# Point mutations in a minibinder against an MmcQ/YjbR family protein

The target was the MmcQ/YjbR family DNA-binding protein of *Actinomadura rudentiformis*.

Target sequence: MLESVSEAQTVREIALSLPGAQEKPAWGQVTFRVTKGIFASLSDDETSMGFRFPKDERTEMIAAEPRKFFVQPGHDDRYNWLRVHLAALDDDELRDIIVDSWRQLASKRLVAEYEAD

Starting binder sequence: PPPRYSHIEIARGLLRYGGFRLARRAADGTEYLYDPNGRLYSFHPDEDEEYSEEDIAILFGEAAVRAVRRARDEDEDQ

Folding the sequences together gives this model.
């Protein structure tokens, strides 16, 4: 089959492979968290993923690939968050996005555990 | 340190200042709230998760952050 695009199940597999990561419903929403907070979320229809990304750099990302990256107005505007349509990603890029987001919240001990593997 | 909020504090702020309304409470204790647009949210009071303002914004939106902060500020004044 066509396996060049990412799916919500792949998000779960990648996120839950990371040290200290838990899938936790947060007010009925699918989120993945490590001790300090949420590093990824799935939209209600599971077609998009939210993740931590520098606020100062995301306008350029969206301008470069506006069919792929977006913010939810009124939610993300003032925070280091970005969203992506999963159908626009392959699994390698998805993994890079999730790991980078998790690394922003993971303790030094958890990062060391990840890098020891 | 940046403020962090419990489920109960979030629910209180949402109900008091966020325009949310109580939908129902399930037999297992899960509480359900509607936002102003009718979107359903739920939490269980026994869960001890804490949320940053950033977490609240990504889950509910920026207006919810203001509502939750306002409710905490009001409670501290009492």
């Amino acid at each position: 089959m066509l396996e060049s695009v990412s799916e919500a199940q792949t998000v779960r597999e990648i996120a839950l492979s990371l040290p200290g990561a838990q899938e936790k419903p947060a007010w009925g929403q699918v989120t993945f968290r490590v001790t300090k907070g949420i590093f990824a979320s799935l939209s209600d229809d599971e077609t998009s993923m939210g993740f931590r990304f520098p606020k100062d750099e995301r306008t350029e990302m969206i301008a470069a690939e506006p069919r792929k990256f977006f913010v939810q107005p009124g939610h993300d505007d003032r925070y280091n968050w970005l969203r992506v349509h999963l159908a626009a990603l392959d699994d390698d890029e998805l993994r890079d996005i999730i790991v980078d987001s998790w690394r922003q919240l993971a303790s030094k001990r958890l990062v060391a555990e990840y890098e020891a593997d | 340190p940046p403020p962090r909020y419990s489920h109960i504090e979030i629910a209180r702020g949402l109900l008091r200042y966020g325009g949310f309304r109580l939908a129902r409470r399930a037999a297992d204790g899960t509480e359900y709230l509607y936002d102003p647009n009718g979107r359903l949210y739920s939490f269980h009071p026994d869960e001890d998760e804490e949320y940053s303002e950033e977490d609240i914004a990504i889950l509910f939106g920026e207006a919810a952050v203001r509502a939750v902060r306002r409710a905490r500020d009001e409670d501290e004044d009492q």

All structures and binding outcomes below were predicted in silico, and none was measured.

## Variant 1

With isoleucine in place of binder Leu14 (helix 1) and tyrosine in place of Leu59 (helix 2), predicted binding was reduced. Position 14 lost its contact with target Trp27. Tyr59 reached target Trp27, Thr31 and Ser41, but gave up leucine's packing against Ala26 and backbone hydrogen bond to Gln29. Either mutation could have been responsible, and neither was kept.

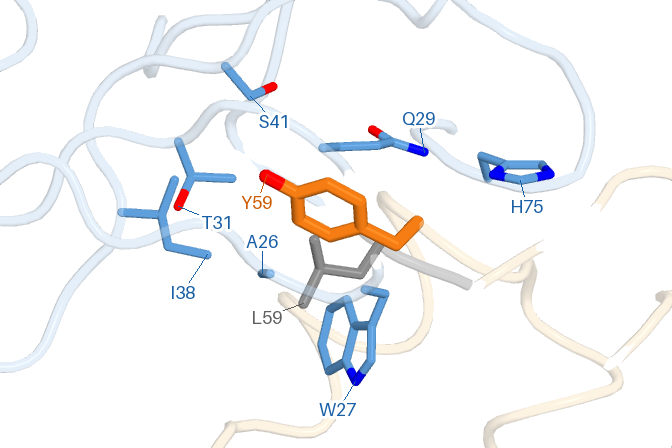
Tyrosine (orange) in place of Leu59 (gray), with target residues in blue, including Ala26, Trp27, Gln29 and Ile38. Here and below, any dashes link polar atoms that lie close in one sampled model; the text follows the consensus of the predictions, so the two can differ.

## Variant 2

Tyrosine in place of binder His7 (helix 1) underperformed in silico and was dropped. Both rings lay against target Trp27, but binder Leu14, Leu33 and Tyr51 lost contact with it while Ala11 gained contact. In these surroundings, the larger ring may have disturbed the packing around the tryptophan.

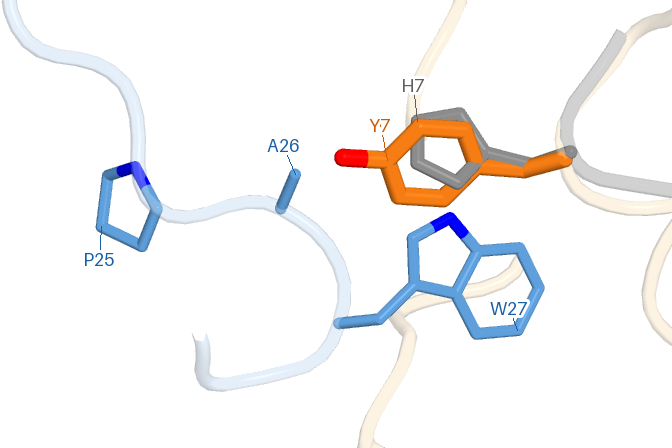
Tyrosine in place of His7, near target Pro25, Ala26 and Trp27.

## Variant 3

With valine in place of binder Ile10 (helix 1) and leucine in place of Phe60 (helix 2), predicted affinity rose. Both smaller side chains still touched target Trp27, and the backbone of binder Ile58 gained a hydrogen bond to target Arg83. The pair may have given the indole ring more room. This became the parent sequence.

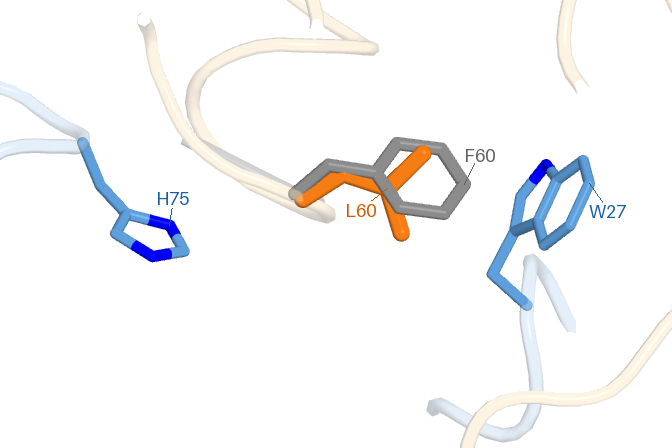
Leucine in place of Phe60, with target Trp27 and His75.

## Variant 4

Tyrosine in place of binder Phe43 (strand 3) and glutamate in place of Asp73 (helix 3) left predicted binding essentially unchanged. Tyr43 preserved the aromatic contact with target Trp27, and neither acid at position 73 engaged the target steadily. The parent sequence was retained.

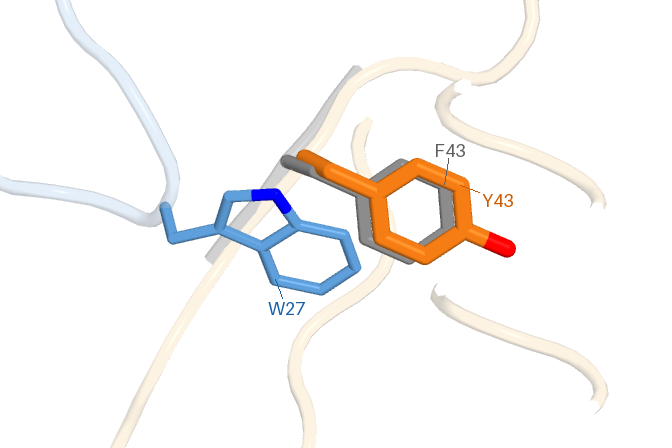
Tyrosine in place of Phe43, beside target Trp27.

## Variant 5

Aspartate in place of binder Glu47 (loop) and leucine in place of Ala57 (helix 2) sharply reduced predicted binding, and both were discarded. The variant could not be placed reliably on the target. Glu47 had only grazed target Pro25, whereas Ala57 had rested against target Tyr79 and hydrogen-bonded to His75 through its backbone. Crowding by leucine was a plausible but unproven cause.

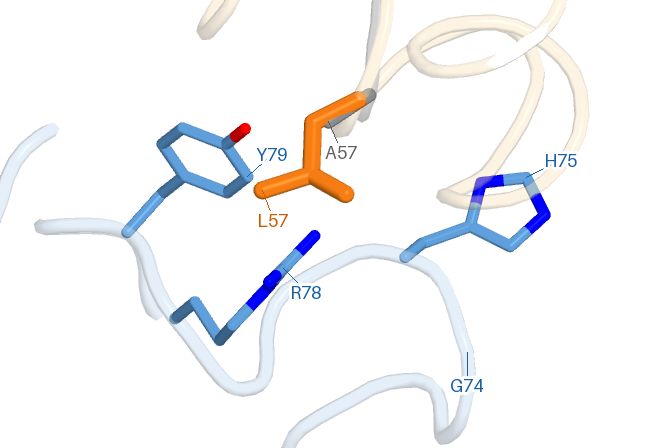
Leucine in place of Ala57, overlaid on the earlier pose near target His75 and Tyr79.

## Variant 6

A variant with lysine in place of binder Val10 (helix 1) and tyrosine in place of Asp55 (helix 2) was predicted to bind far more weakly and was rejected. Lys10 still met target Trp27, but brought charge into a hydrophobic cluster. Tyr55 contacted target Gly37 and Ile38 while forfeiting aspartate's salt bridge to Arg33. Either change may have been costly.

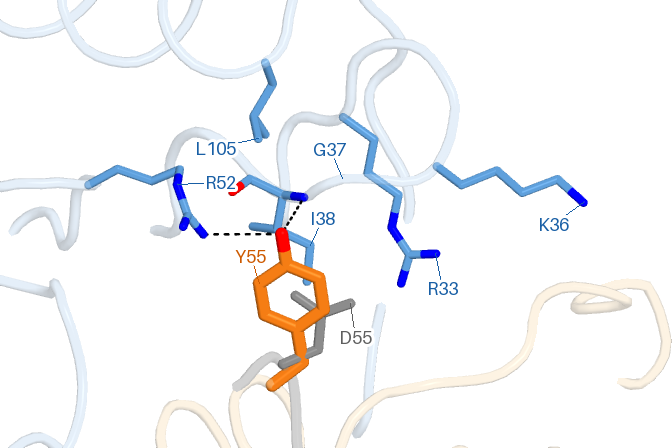
Tyrosine in place of Asp55, with target Arg33, Gly37 and Ile38.

## Variant 7

With aspartate in place of binder Glu49 (loop) and isoleucine in place of Leu59 (helix 2), predicted affinity held steady. The shorter acid kept the salt bridges to target Lys24 and Arg33. Ile59 lost touch with target Ile38 but maintained the contacts with Ala26 and Gln29. The parent sequence stood.

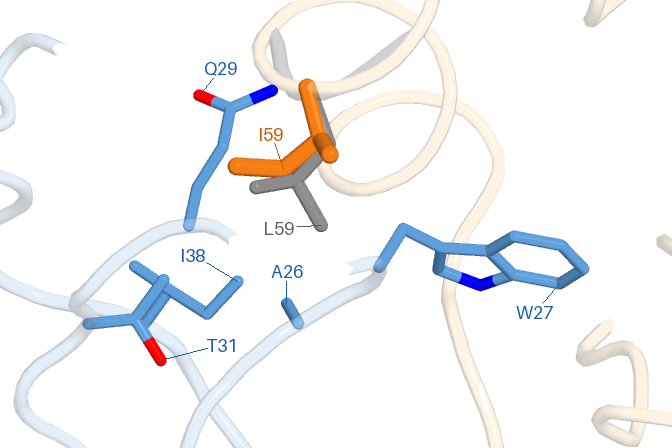
Isoleucine in place of Leu59, near target Ala26, Gln29 and Ile38.

## Variant 8

Phenylalanine in place of binder Tyr51 (loop) and aspartate in place of Glu62 (helix 3) improved predicted binding, and both were carried forward. Phe51 stayed against target Trp27. Asp62 made less packing contact than glutamate, but kept the backbone hydrogen bond to target Gly74 and the salt bridge to Arg78 while avoiding the like-charged Asp77. Binder Glu47 also paired with target Lys24. Reduced repulsion may have contributed, although neither mutation was tested alone.

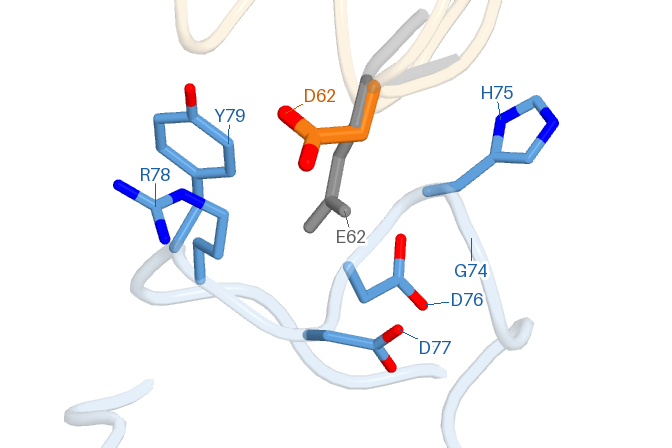
Aspartate in place of Glu62, with target Gly74, Asp77 and Arg78.

## Variant 9

Tyrosine in place of binder His7 (helix 1), now on the updated background, outperformed the parent sequence in silico and replaced it. The ring again met target Trp27, but unlike in variant 2, no neighbor lost contact with that residue. The intervening mutations at binder positions 10, 51 and 60 had all trimmed side chains around the tryptophan, perhaps making room for tyrosine.

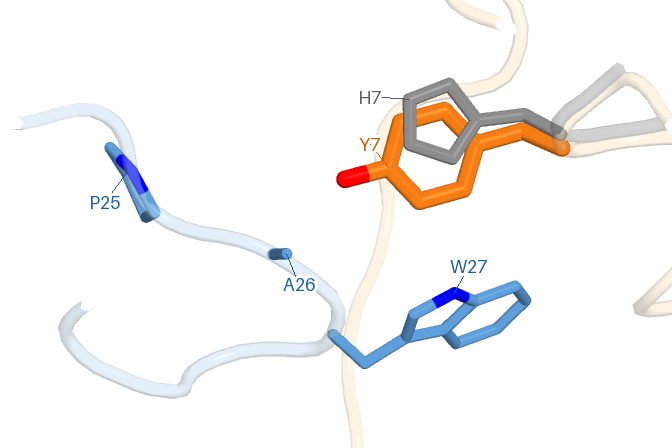
Tyrosine in place of His7, alongside target Ala26 and Trp27.

## Variant 10

With glutamine in place of both Arg4 and Gly61, each in a binder loop, predicted affinity fell steeply, and neither was kept. Before and after, position 4 only brushed target Lys36, and position 61 target Gly74 and His75, so direct contacts explained little. Glycine may have permitted a turn between helices 2 and 3 that glutamine strained.

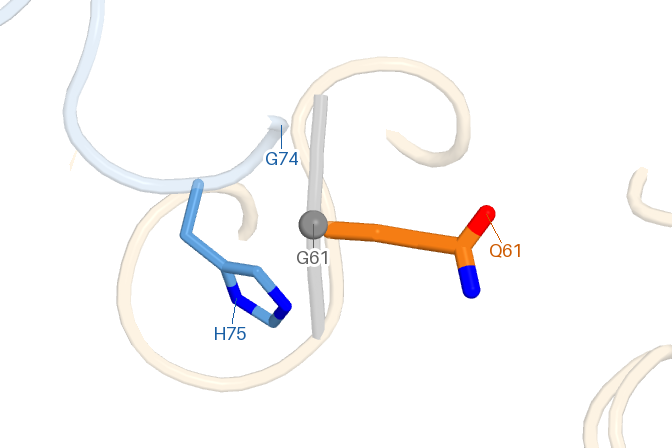
Glutamine in place of Gly61, near target Gly74 and His75.

## Variant 11

Tryptophan in place of binder Tyr41 (strand 3) and arginine in place of Glu54 (helix 2) were together expected to hurt binding severely and were dropped. Trp41 remained against target Trp27. Arg54 made new contacts with target Ile38 and Trp81, but turned a salt bridge with Arg52 into a meeting of like charges. That repulsion was a likely factor, though the bulk of Trp41 could also have mattered.

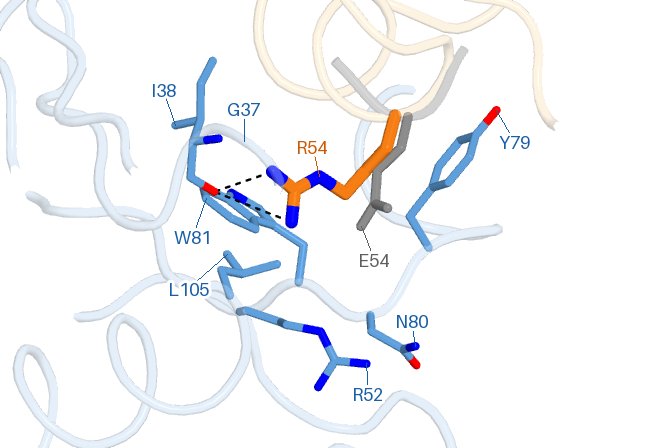
Arginine in place of Glu54, with target Ile38, Arg52, Tyr79 and Trp81.

## Variant 12

A variant with arginine in place of binder Leu33 (strand 2) and methionine in place of Glu53 (helix 2) greatly underperformed in silico and was discarded. Position 33 lost its marginal contact with target Trp27, and position 53 still only skimmed target Tyr79. Binder Leu14 and Tyr41 also disengaged from the tryptophan, suggesting that the charged arginine unsettled the hydrophobic cluster.

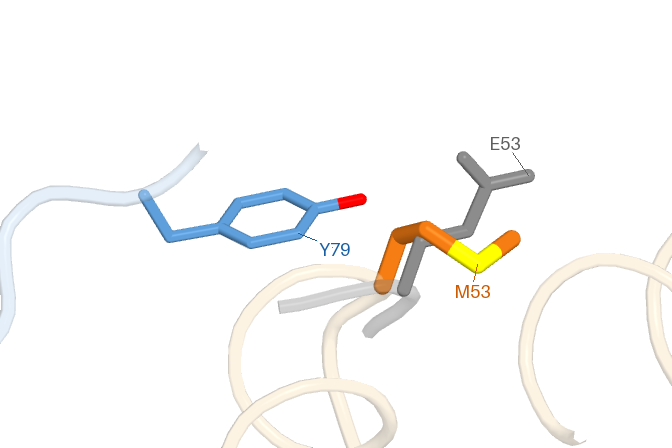
Methionine in place of Glu53, beside target Tyr79.

## Variant 13

With asparagine in place of binder Arg39 and arginine in place of Ser42, both in strand 3, predicted binding was greatly reduced. Asn39 abandoned the salt bridge to target Asp44, while Arg42 kept the backbone hydrogen bond to target Gly28. Binder Ile58 and Asp62 also lost backbone hydrogen bonds to the target. The missing ion pair or the added bulk may have shifted the binder, and neither mutation was kept.

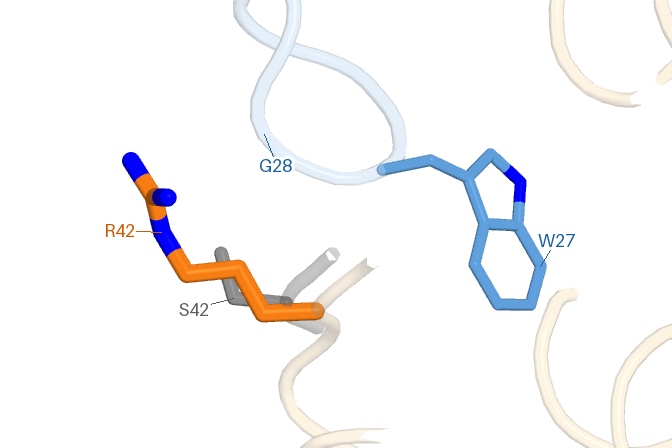
Arginine in place of Ser42, with target Trp27 and Gly28.

## Variant 14

Methionine in place of binder Ile58 and aspartate in place of Leu59, both in helix 2, caused a large fall in predicted affinity and were rejected. The binder adopted a different pose, in which Met58 lost the backbone hydrogen bonds to target His75 and Arg83. Asp59 left target Ala26 and Gln29 to pair with Lys24 and Arg33. The site that had held leucine probably accommodated a charge poorly.

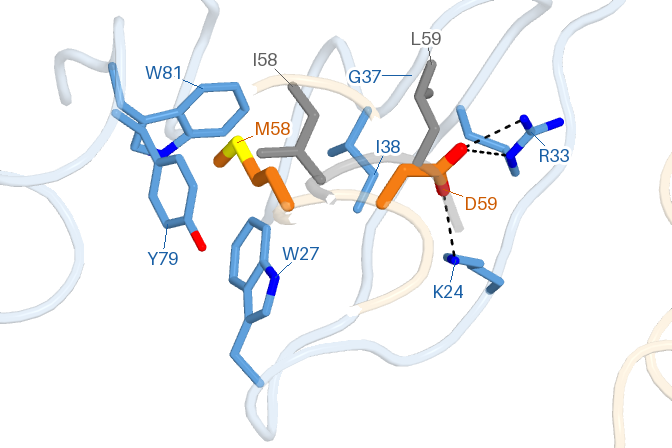
Methionine and aspartate in place of Ile58 and Leu59, with the old binder overlaid on the new pose near target Lys24, Trp27, Arg33 and Trp81.

## Variant 15

Isoleucine in place of binder Glu54 (helix 2) made no clear difference to predicted binding and was not adopted. It kept the contact with target Tyr79 and exchanged the salt bridge to Arg52 for packing against that residue. The ion pair thus seemed replaceable, so its loss alone was unlikely to explain variant 11.

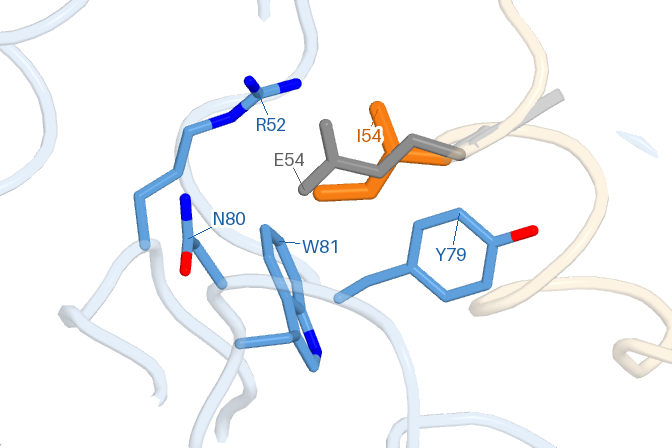
Isoleucine in place of Glu54, with target Arg52 and Tyr79.

## Variant 16

With aspartate in place of both Glu47 and Glu49 in the binder loop, predicted binding was about the same, and the parent sequence was retained. Both acids still paired with target Lys24, and Asp49 also with Arg33, so charge appeared to matter more than length. Tolerance of Asp47 here pointed toward Leu57 as the problem in variant 5.

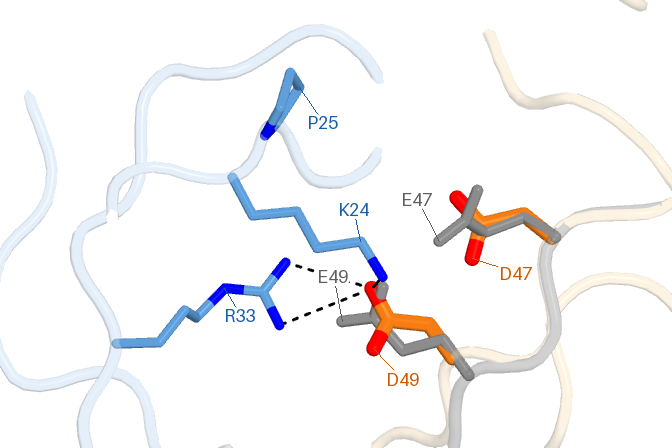
Aspartates in place of Glu47 and Glu49, near target Lys24 and Arg33.

## Variant 17

With leucine in place of binder Phe43 (strand 3), the design was predicted to bind much more weakly, and the mutation was dropped. Leucine still touched target Trp27, but binder Tyr41 no longer did. Since tyrosine had been tolerated, position 43 appeared to need an aromatic ring.

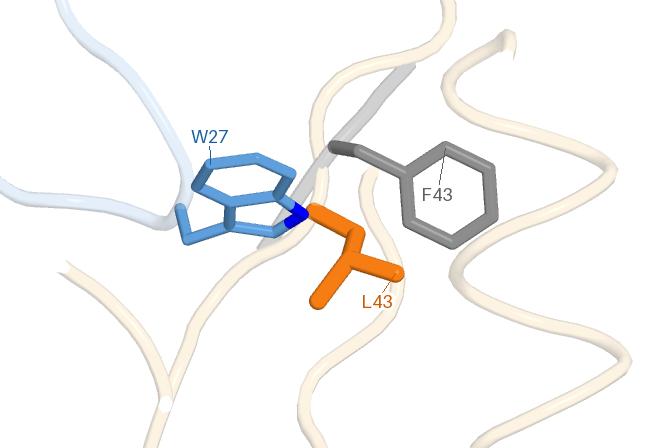
Leucine in place of Phe43, beside target Trp27.

## Variant 18

Valine in place of binder Ile58 (helix 2) left predicted affinity largely unchanged and was not carried forward. It preserved the packing against target Trp81 and the backbone hydrogen bonds to His75 and Arg83, suggesting that isoleucine's extra carbon added little.

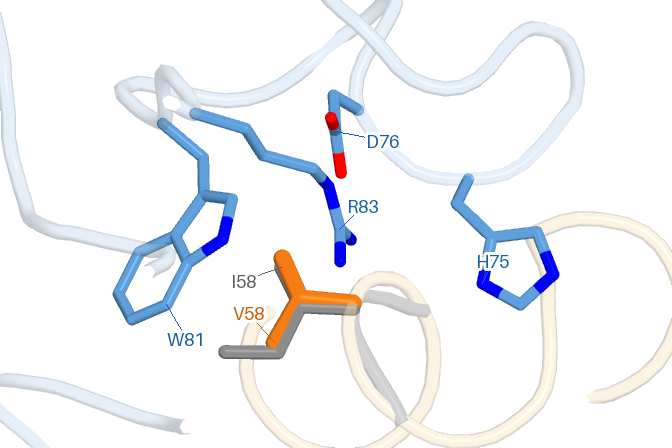
Valine in place of Ile58, with target His75, Trp81 and Arg83.

## Final design and target preferences

Variant 9 was the best design, combining Tyr7, Val10, Phe51, Leu60 and Asp62. It had a confidently modelled interface and was predicted to bind far more tightly than the starting binder.

Final binder sequence: PPPRYSYIEVARGLLRYGGFRLARRAADGTEYLYDPNGRLYSFHPDEDEEFSEEDIAILLGDAAVRAVRRARDEDEDQ

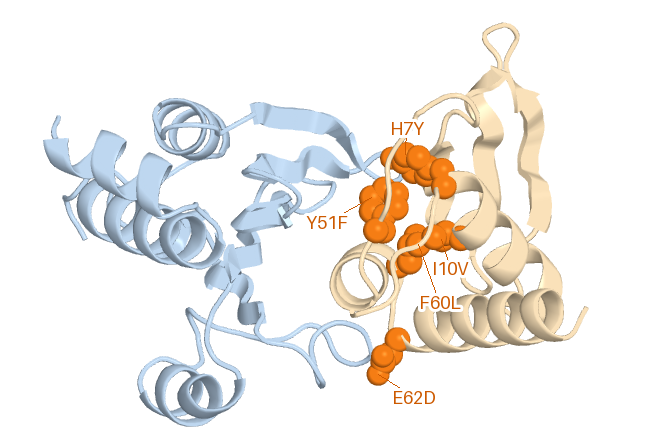
The final complex, with the target in pale blue, the binder in pale orange and side chains differing from the start as orange spheres.

The predictions favored a well-fitted hydrophobic pocket around target Trp27, formed by binder positions 7, 10, 14, 41, 43, 51 and 60. Position 43 called for an aromatic ring, and tyrosine at 7 was favorable only after its neighbors had been trimmed. In helix 2, the preferred pattern was a small residue at 57 against target Tyr79, isoleucine or valine at 58 against Trp81, and leucine or isoleucine at 59 against Ala26 and Gln29.

Around this core, the favored designs placed acids at binder positions 47 and 49 toward target Lys24 and Arg33, Asp62 toward Arg78, and Arg39 toward Asp44. Position 54 accepted glutamate or isoleucine. On the less certain evidence of paired mutations, the predictions argued against charge at binder positions 10, 33 and 59, a positive residue facing target Arg52, added bulk at 42, 55 or 57, and replacement of Gly61.